A minibinder series against invasion associated locus B protein

The starting design is a 74-residue helical minibinder that lays its second helix across the strands and neighbouring loops of invasion associated locus B (IalB) protein from Hyphomicrobiales. All structures and binding outcomes here are computed, not measured.

Target sequence: MAVNLKGVLTGGIIAAMAAVGFAGASIAQNAQAEDAWVKVCNTDPKSKKEFCLITQELRTDTGQFLAQAVVREVTGESRKLLHLAVPPGMLIQPGLRVQVDGGKQDEAKYTICFPNACIAEMVIDENFIGNLKKGGKLIVTTLNQQGKARPFDLTLKGFTRIYDGEAIKPEELQAKQERLQSELQKRAEAARQKLIEQQRQANQ

Starting design: MTREEKIAAVKKAIKDAKDWHKKFMQKLKDADDNDDGKGGENAKYLRQFLKFFAKSLHRELIKELRQELKALQQ

The predicted pose of the binder on its target:
């Protein structure tokens, strides 16, 4: 059965850099706990303005993609956007709720769907960035077809360091992502083999 | 559905996902090529953002479908 191919709206057209965000634990498990966020920037050669995406992917323990958050900003502009990718099939008109820890709930509005995710967005500012820097979790809550809430908790650990730190270029991220995905697969297999060996020795 | 019918359905879903992605990326390319600047820099940055998500989500969809196909073929 085809997966949600009808859910894609062909409205507004916007260019995006090719970047793969990181699910928190899956890429950073043997590195620093702060590797959940990645900052990718590109400079427009004509305007000299820098376009930046600060992003995190949320994944299951088995590595399956669940959600993604992207802070989008351009150098010199105070207006910033938070984009949120969540599974399709949710109620559209209520949008989704965005909250840092137990703080104020904001609303992000759906804009476009891809076959396997819908994107919602909200305008944010430096005050919201400050909340992200001080917070522990960014909580994104959708409503399903029955109106029941489904939260997605994205860690803010490491956000300040990544947001304030040096960005990488899109071509560097793609190579880094491929290397990290390969290393994650190797470590997941090694962990599985170690667990099997521990069970075998416990049963002897 | 039979196992063979499930396999055919997943293969079709992979093809449909690739066709959709190709068409969507071409629309973004055409919009870049035809940008007259009247939408300002916001239109350009929005297209850059959509390419980012389109590529990321396409990779995840194809990965999920290929994993499903592999499980059915075992």
């Amino acid at each position: 059965m085809a997966v949600n191919l009808k859910g894609v709206l062909t409205g507004g057209i916007i260019a995006a850099m090719a970047a793969v965000g990181f699910a928190g634990a899956s890429i950073a498990q043997n590195a620093q706990a702060e590797d959940a966020w990645v900052k990718v920037c590109n400079t427009d050669p004509k305007s000299k303005k820098e376009f930046c995406l600060i992003t995190q992917e949320l994944r299951t323990d088995t590595g399956q993609f669940l959600a993604q958050a992207v802070v989008r900003e351009v150098t010199g502009e105070s207006r910033k956007l938070l984009h949120l990718a969540v599974p399709p099939g949710m109620l559209i008109q209520p949008g989704l709720r965005v909250q840092v820890d137990g703080g104020k709930q904001d609303e992000a509005k759906y804009t476009i769907c891809f076959p396997n995710a819908c994107i919602a967005e909200m305008v944010i500012d430096e005050n919201f960035i400050g909340n992200l820097k001080k917070g522990g979790k960014l909580i994104v809550t959708t409503l399903n077809q029955q109106g029941k809430a489904r939260p997605f908790d994205l860690t803010l650990k490491g956000f300040t360091r990544i947001y304030d730190g040096e960005a990488i270029k899109p071509e560097e991220l793609q190579a880094k992502q491929e290397r990290l995905q390969s290393e994650l697969q190797k470590r997941a297999e090694a962990a599985r083999q170690k667990l099997i060996e521990q069970q075998r020795q416990a049963n002897q | 559905m039979t196992r063979e019918e499930k396999i055919a359905a997943v293969k079709k879903a992979i093809k449909d996902a690739k066709d959709w992605h190709k068409k969507f990326m071409q629309k973004l390319k055409d919009a870049d090529d035809n940008d007259d600047g009247k939408g300002g820099e916001n239109a350009k940055y929005l297209r850059q953002f959509l390419k980012f998500f389109a590529k990321s989500l396409h990779r995840e969809l194809i990965k999920e479908l290929r994993q499903e196909l592999k499980a059915l073929q075992q």

The binder's Tyr45, Phe49, Phe52 and Phe53 cover the target's strands, while its Trp20, Phe24, Leu57 and Leu61 gather around target residues Ile112 to Ala117. Binder Glu41, Lys44 and Glu60 form salt bridges with target Lys49, Asp44 and Arg59, respectively. Each variant is made from, and compared with, the current lead, initially this design.

R59D is predicted to be deleterious. Binder Arg59, on the second helix, has no steady target partner, yet the aspartate variant cannot be placed reliably. Reversing the charge may matter, but the contacts do not explain the result.

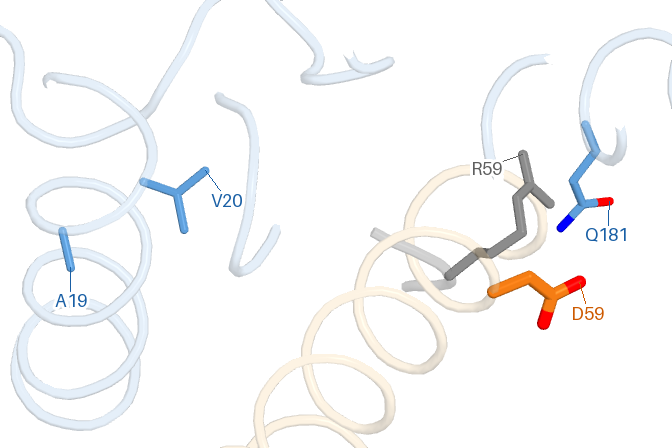
R59D, with the old side chain in gray, the new one in orange, and target Ala19, Val20 and Gln181 in blue. These views use one predicted model apiece and draw its polar contacts as dashes; only those that persist from model to model count as bonds in the text.

F24L is expected to hurt badly. Phe24 reaches from the binder's first helix to target Ile112 and Phe114, and with leucine no dependable binding arrangement emerges. The smaller side chain probably cannot cover this hydrophobic patch as the ring does.

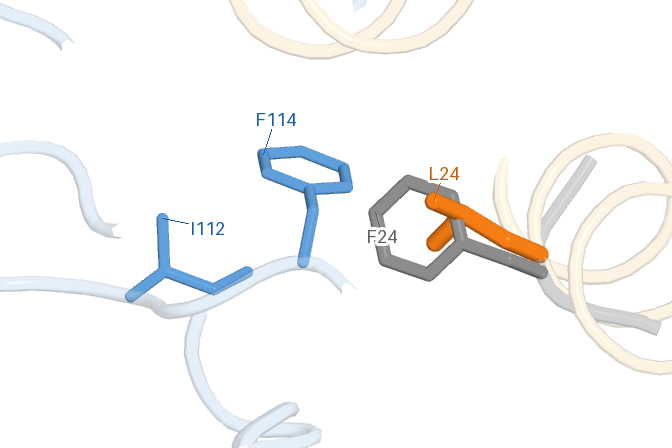
F24L overlaid on the earlier design's pose, beside target Ile112 and Phe114.

F52I gives a poorer predicted binder. The binder's Phe52 rests against target Leu53 and Thr55, whereas the isoleucine variant has no well-defined placement. A shorter, branched side chain may fit this strand less well than a flat ring.

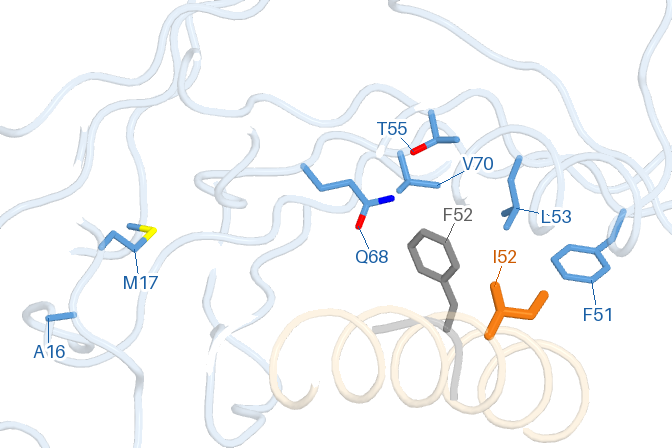
F52I among target Phe51, Leu53, Thr55, Gln68 and Val70.

L61I is predicted to be strongly deleterious. Binder Leu61 sits against the target loop at Pro115 and Asn116, and the edit leaves the complex uncertain. Isoleucine is the same size but branches nearer the backbone, so shape or helix preference is the likely issue.

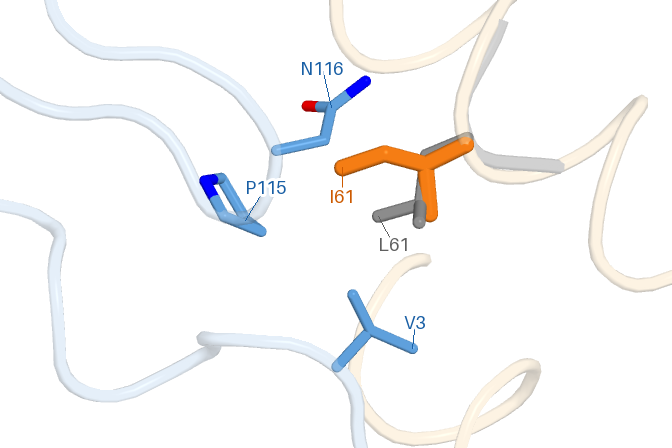
L61I overlaid on the earlier design's pose, near target Pro115 and Asn116.

L50M is expected to hurt. Binder Leu50 only grazes target Ile112 and Phe114, but with methionine the binder finds no convincing position. Such light contacts offer little explanation.

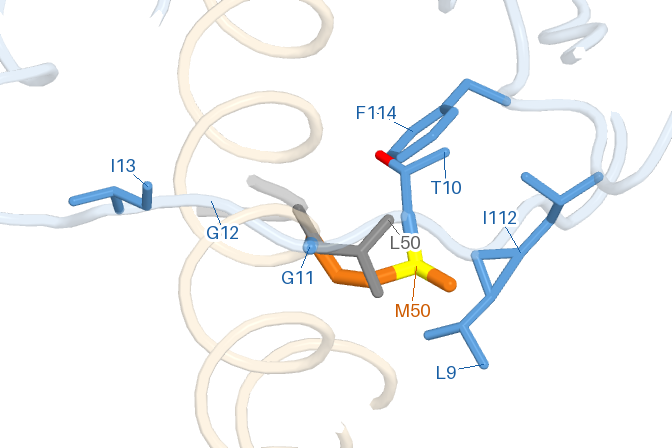
L50M with target Ile13, Ile112 and Phe114.

F52M is predicted to be deleterious. Methionine replaces the ring lying on target Leu53 and Thr55, and the placement becomes unreliable, as with isoleucine. Hydrophobicity alone seems insufficient here. The starting design remains the current lead.

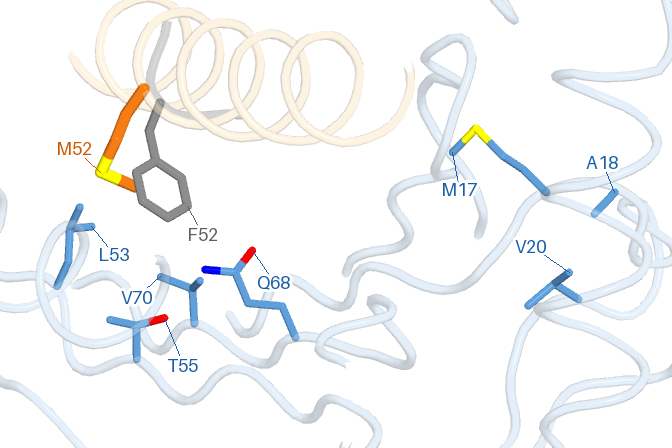
F52M among target Leu53, Thr55, Gln68 and Val70.

N42E is predicted to be beneficial. Binder Asn42, early in the second helix, just brushes target Glu77. Glutamate instead forms a salt bridge with Arg79 in the same target loop, and the binder shifts. The new charge pair plausibly anchors this end of the helix. This variant becomes the current lead.

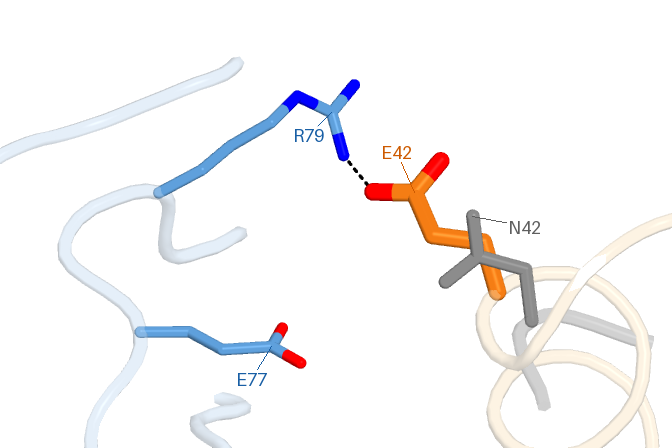
N42E beside target Glu77 and Arg79.

L46N gives a much better predicted binder. Binder Leu46 hardly meets target Arg72, whereas asparagine hydrogen-bonds to it, and binder Phe49 gains contact with target Ile119. An amide that accepts a hydrogen bond probably suits the arginine's charged tip better than a hydrocarbon does. The current lead is now N42E+L46N.

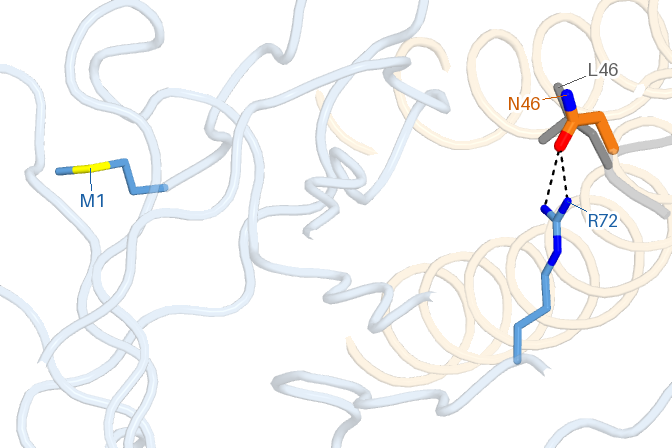
L46N with target Met1 and Arg72.

E60N is predicted to be neutral. Binder Glu60 pairs with target Arg59 but also lies near the like-charged target Glu57. Asparagine hydrogen-bonds to that arginine and stays against target Phe65, so losing an attraction and a repulsion may balance out. Elsewhere, hydrogen bonds appear while binder Phe49 leaves target Ile119. The edit is not kept.

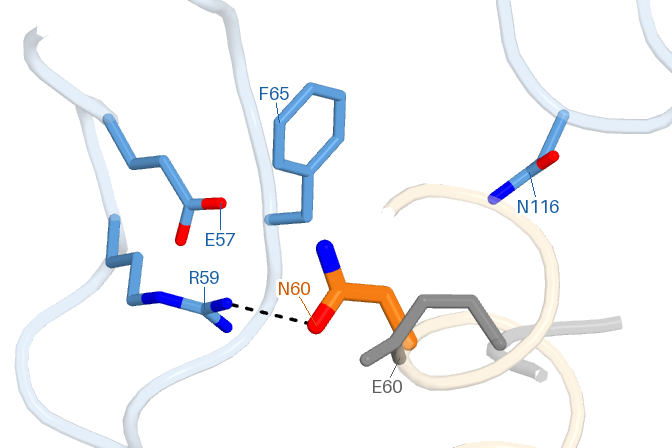
E60N among target Glu57, Arg59, Phe65 and Asn116.

K63S is expected to make little difference. Serine preserves binder Lys63's hydrogen bond to target Gln181 and removes a positive charge near target Arg59. That repulsion appears to cost little, and the current lead stands.

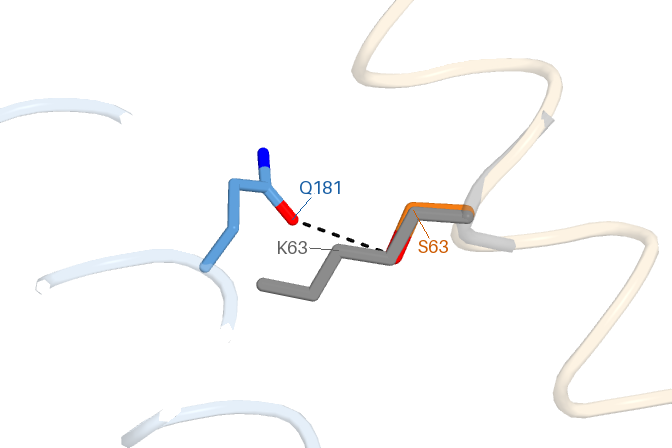
K63S beside target Gln181, with the old binder overlaid on the new pose.

L50F is predicted to be strongly deleterious. In the current lead, binder Leu50 lies against target Ile112. Phenylalanine keeps that contact and adds target Leu5, but binder Phe49, Phe52 and Phe53 lose target Ile119, Leu173 and Phe114, respectively. Together with L50M, this suggests that longer side chains here disturb the surrounding fit.

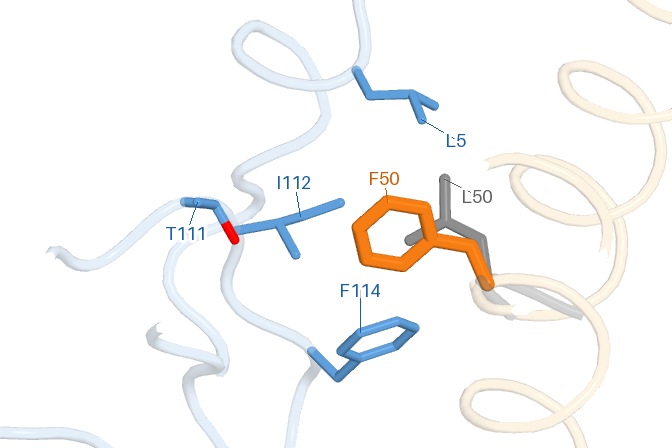
L50F with target Leu5, Thr111, Ile112 and Phe114.

E42L gives a much poorer predicted binder. The salt bridge to target Arg79 disappears, and leucine only skims target Arg72. The binder moves, and its Gln48, Phe49 and Phe52 lose target Phe51, Ile119 and Leu173, respectively. This supports an anchoring role for the glutamate, which is retained.

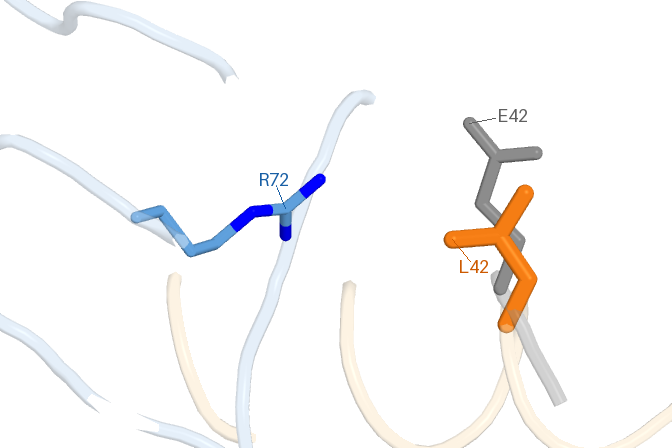
E42L beside target Arg72, with the old binder overlaid on the new pose.

E64Q is predicted to be neutral. Binder Glu64 makes only glancing contact with target Gln64 and Phe65, and glutamine just brushes target Gln64. Binder Phe52 regains target Thr55, without evident benefit. The charge seems unimportant at this edge of the interface, and the edit is not kept.

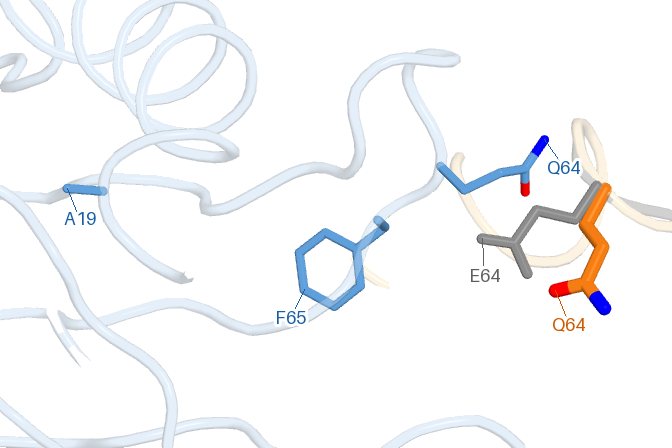
E64Q near target Ala19, Gln64 and Phe65.

F49R is expected to hurt severely. Binder Phe49 nestles among target Arg72, His83 and Ile119, of which arginine keeps only His83. The binder shifts, and its Asn46 loses the hydrogen bond to target Arg72. A positive charge is probably unwelcome in a packed site beside that arginine.

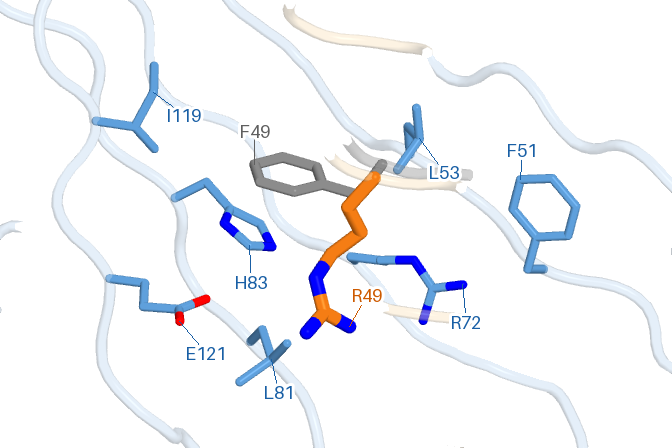
F49R among target Phe51, Arg72, His83 and Ile119.

L57A is expected to have little effect. Alanine gives up binder Leu57's contacts with target Phe65, Phe114 and Ala117 but keeps the backbone hydrogen bond to target Asn116. The binder resettles, with its Leu50 moving from target Ile112 to Phe114, which may partly compensate. The current lead retains leucine.

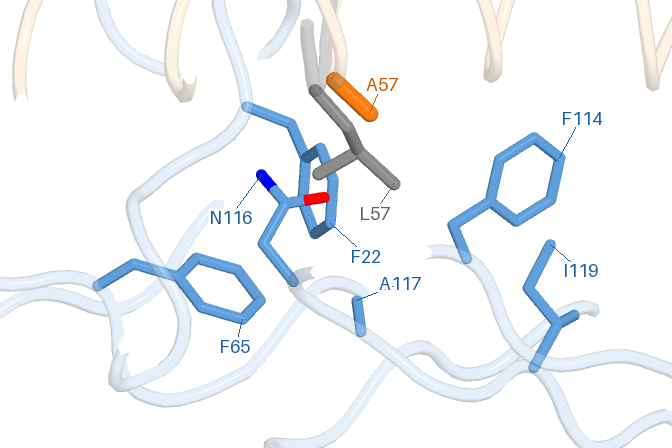
L57A with target Phe65, Phe114, Asn116 and Ala117.

F53M is expected to help. Methionine keeps binder Phe53's contacts with target Gln68, Phe114 and Ile119 and drops those with Val70, His83 and Ala85. A flexible side chain may fit with less strain, though the contacts alone do not explain the gain. The current lead becomes N42E+L46N+F53M.

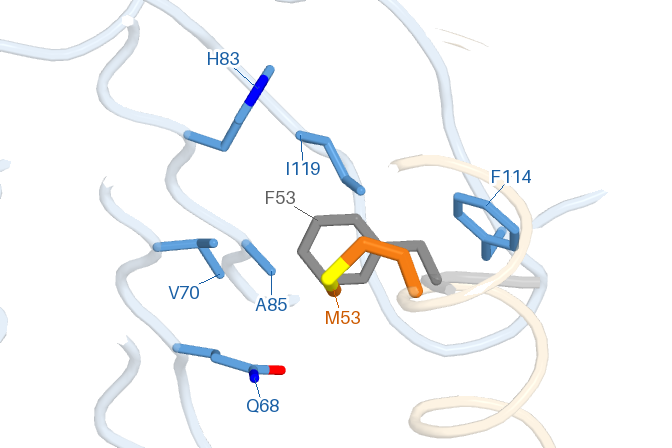
F53M among target Gln68, Val70, His83, Ala85, Phe114 and Ile119.

E60N, made on this new lead, is again predicted to be neutral. A hydrogen bond replaces the salt bridge to target Arg59, and the charge near target Glu57 is removed. Binder Ser56 gains a hydrogen bond to target Gln68, while binder Met53 and Leu61 lose some packing. These changes appear to offset one another, and glutamate stays.

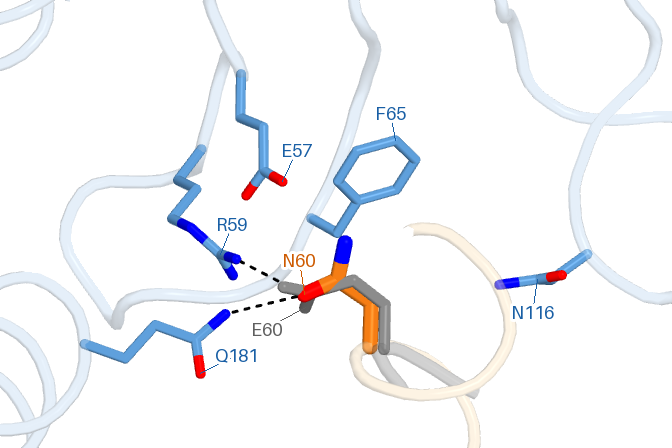
E60N with target Glu57, Arg59, Phe65, Asn116 and Gln181.

K63S gives a comparable predicted binder. Binder Lys63 hydrogen-bonds to target Gln181, and serine reaches both Gln181 and Gln185 on that target helix. The extra bond seems to add little, perhaps because water competes for it, and the edit is not kept.

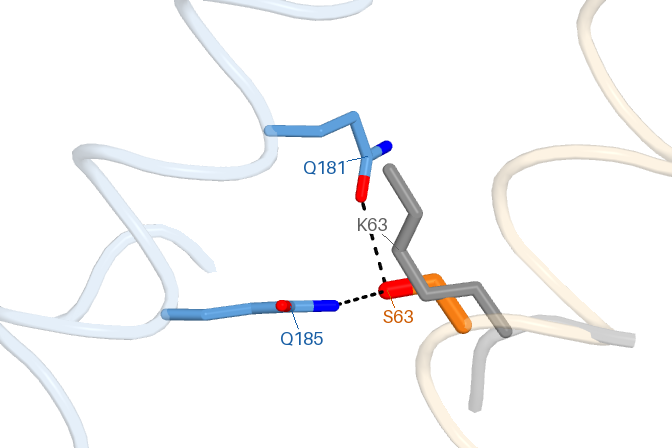
K63S beside target Gln181 and Gln185.

The best design is N42E+L46N+F53M, a much better predicted binder than the start, with a confidently modelled interface. In this model, binder Glu42 pairs with target Arg72 rather than Arg79, and the hydrogen bond from binder Asn46 is no longer evident, so the exact polar pairings are uncertain.

Final design: MTREEKIAAVKKAIKDAKDWHKKFMQKLKDADDNDDGKGGEEAKYNRQFLKFMAKSLHRELIKELRQELKALQQ

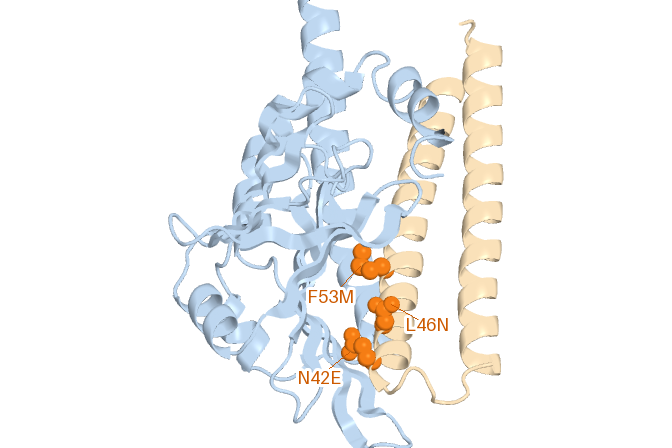
The final complex, with the target in pale blue, the binder in pale orange, and the side chains changed by N42E+L46N+F53M as orange spheres.

The predictions favor a helix with a closely fitted hydrophobic face against the target's strands and polar partners for target Arg72 and Arg79. On the binder, that means an acidic side chain at position 42 and an amide at 46, with leucine poorer at both. Aromatic rings are preferred at binder positions 24, 49 and 52, flexible methionine at 53, and leucine at 50 and 61, beside the target's Ile112 to Asn116 stretch. Binder positions 57, 60, 63 and 64 tolerate the edits tried. The predictions argue against a positive charge at binder position 49, longer side chains at 50, isoleucine at 61, and aspartate in place of binder Arg59.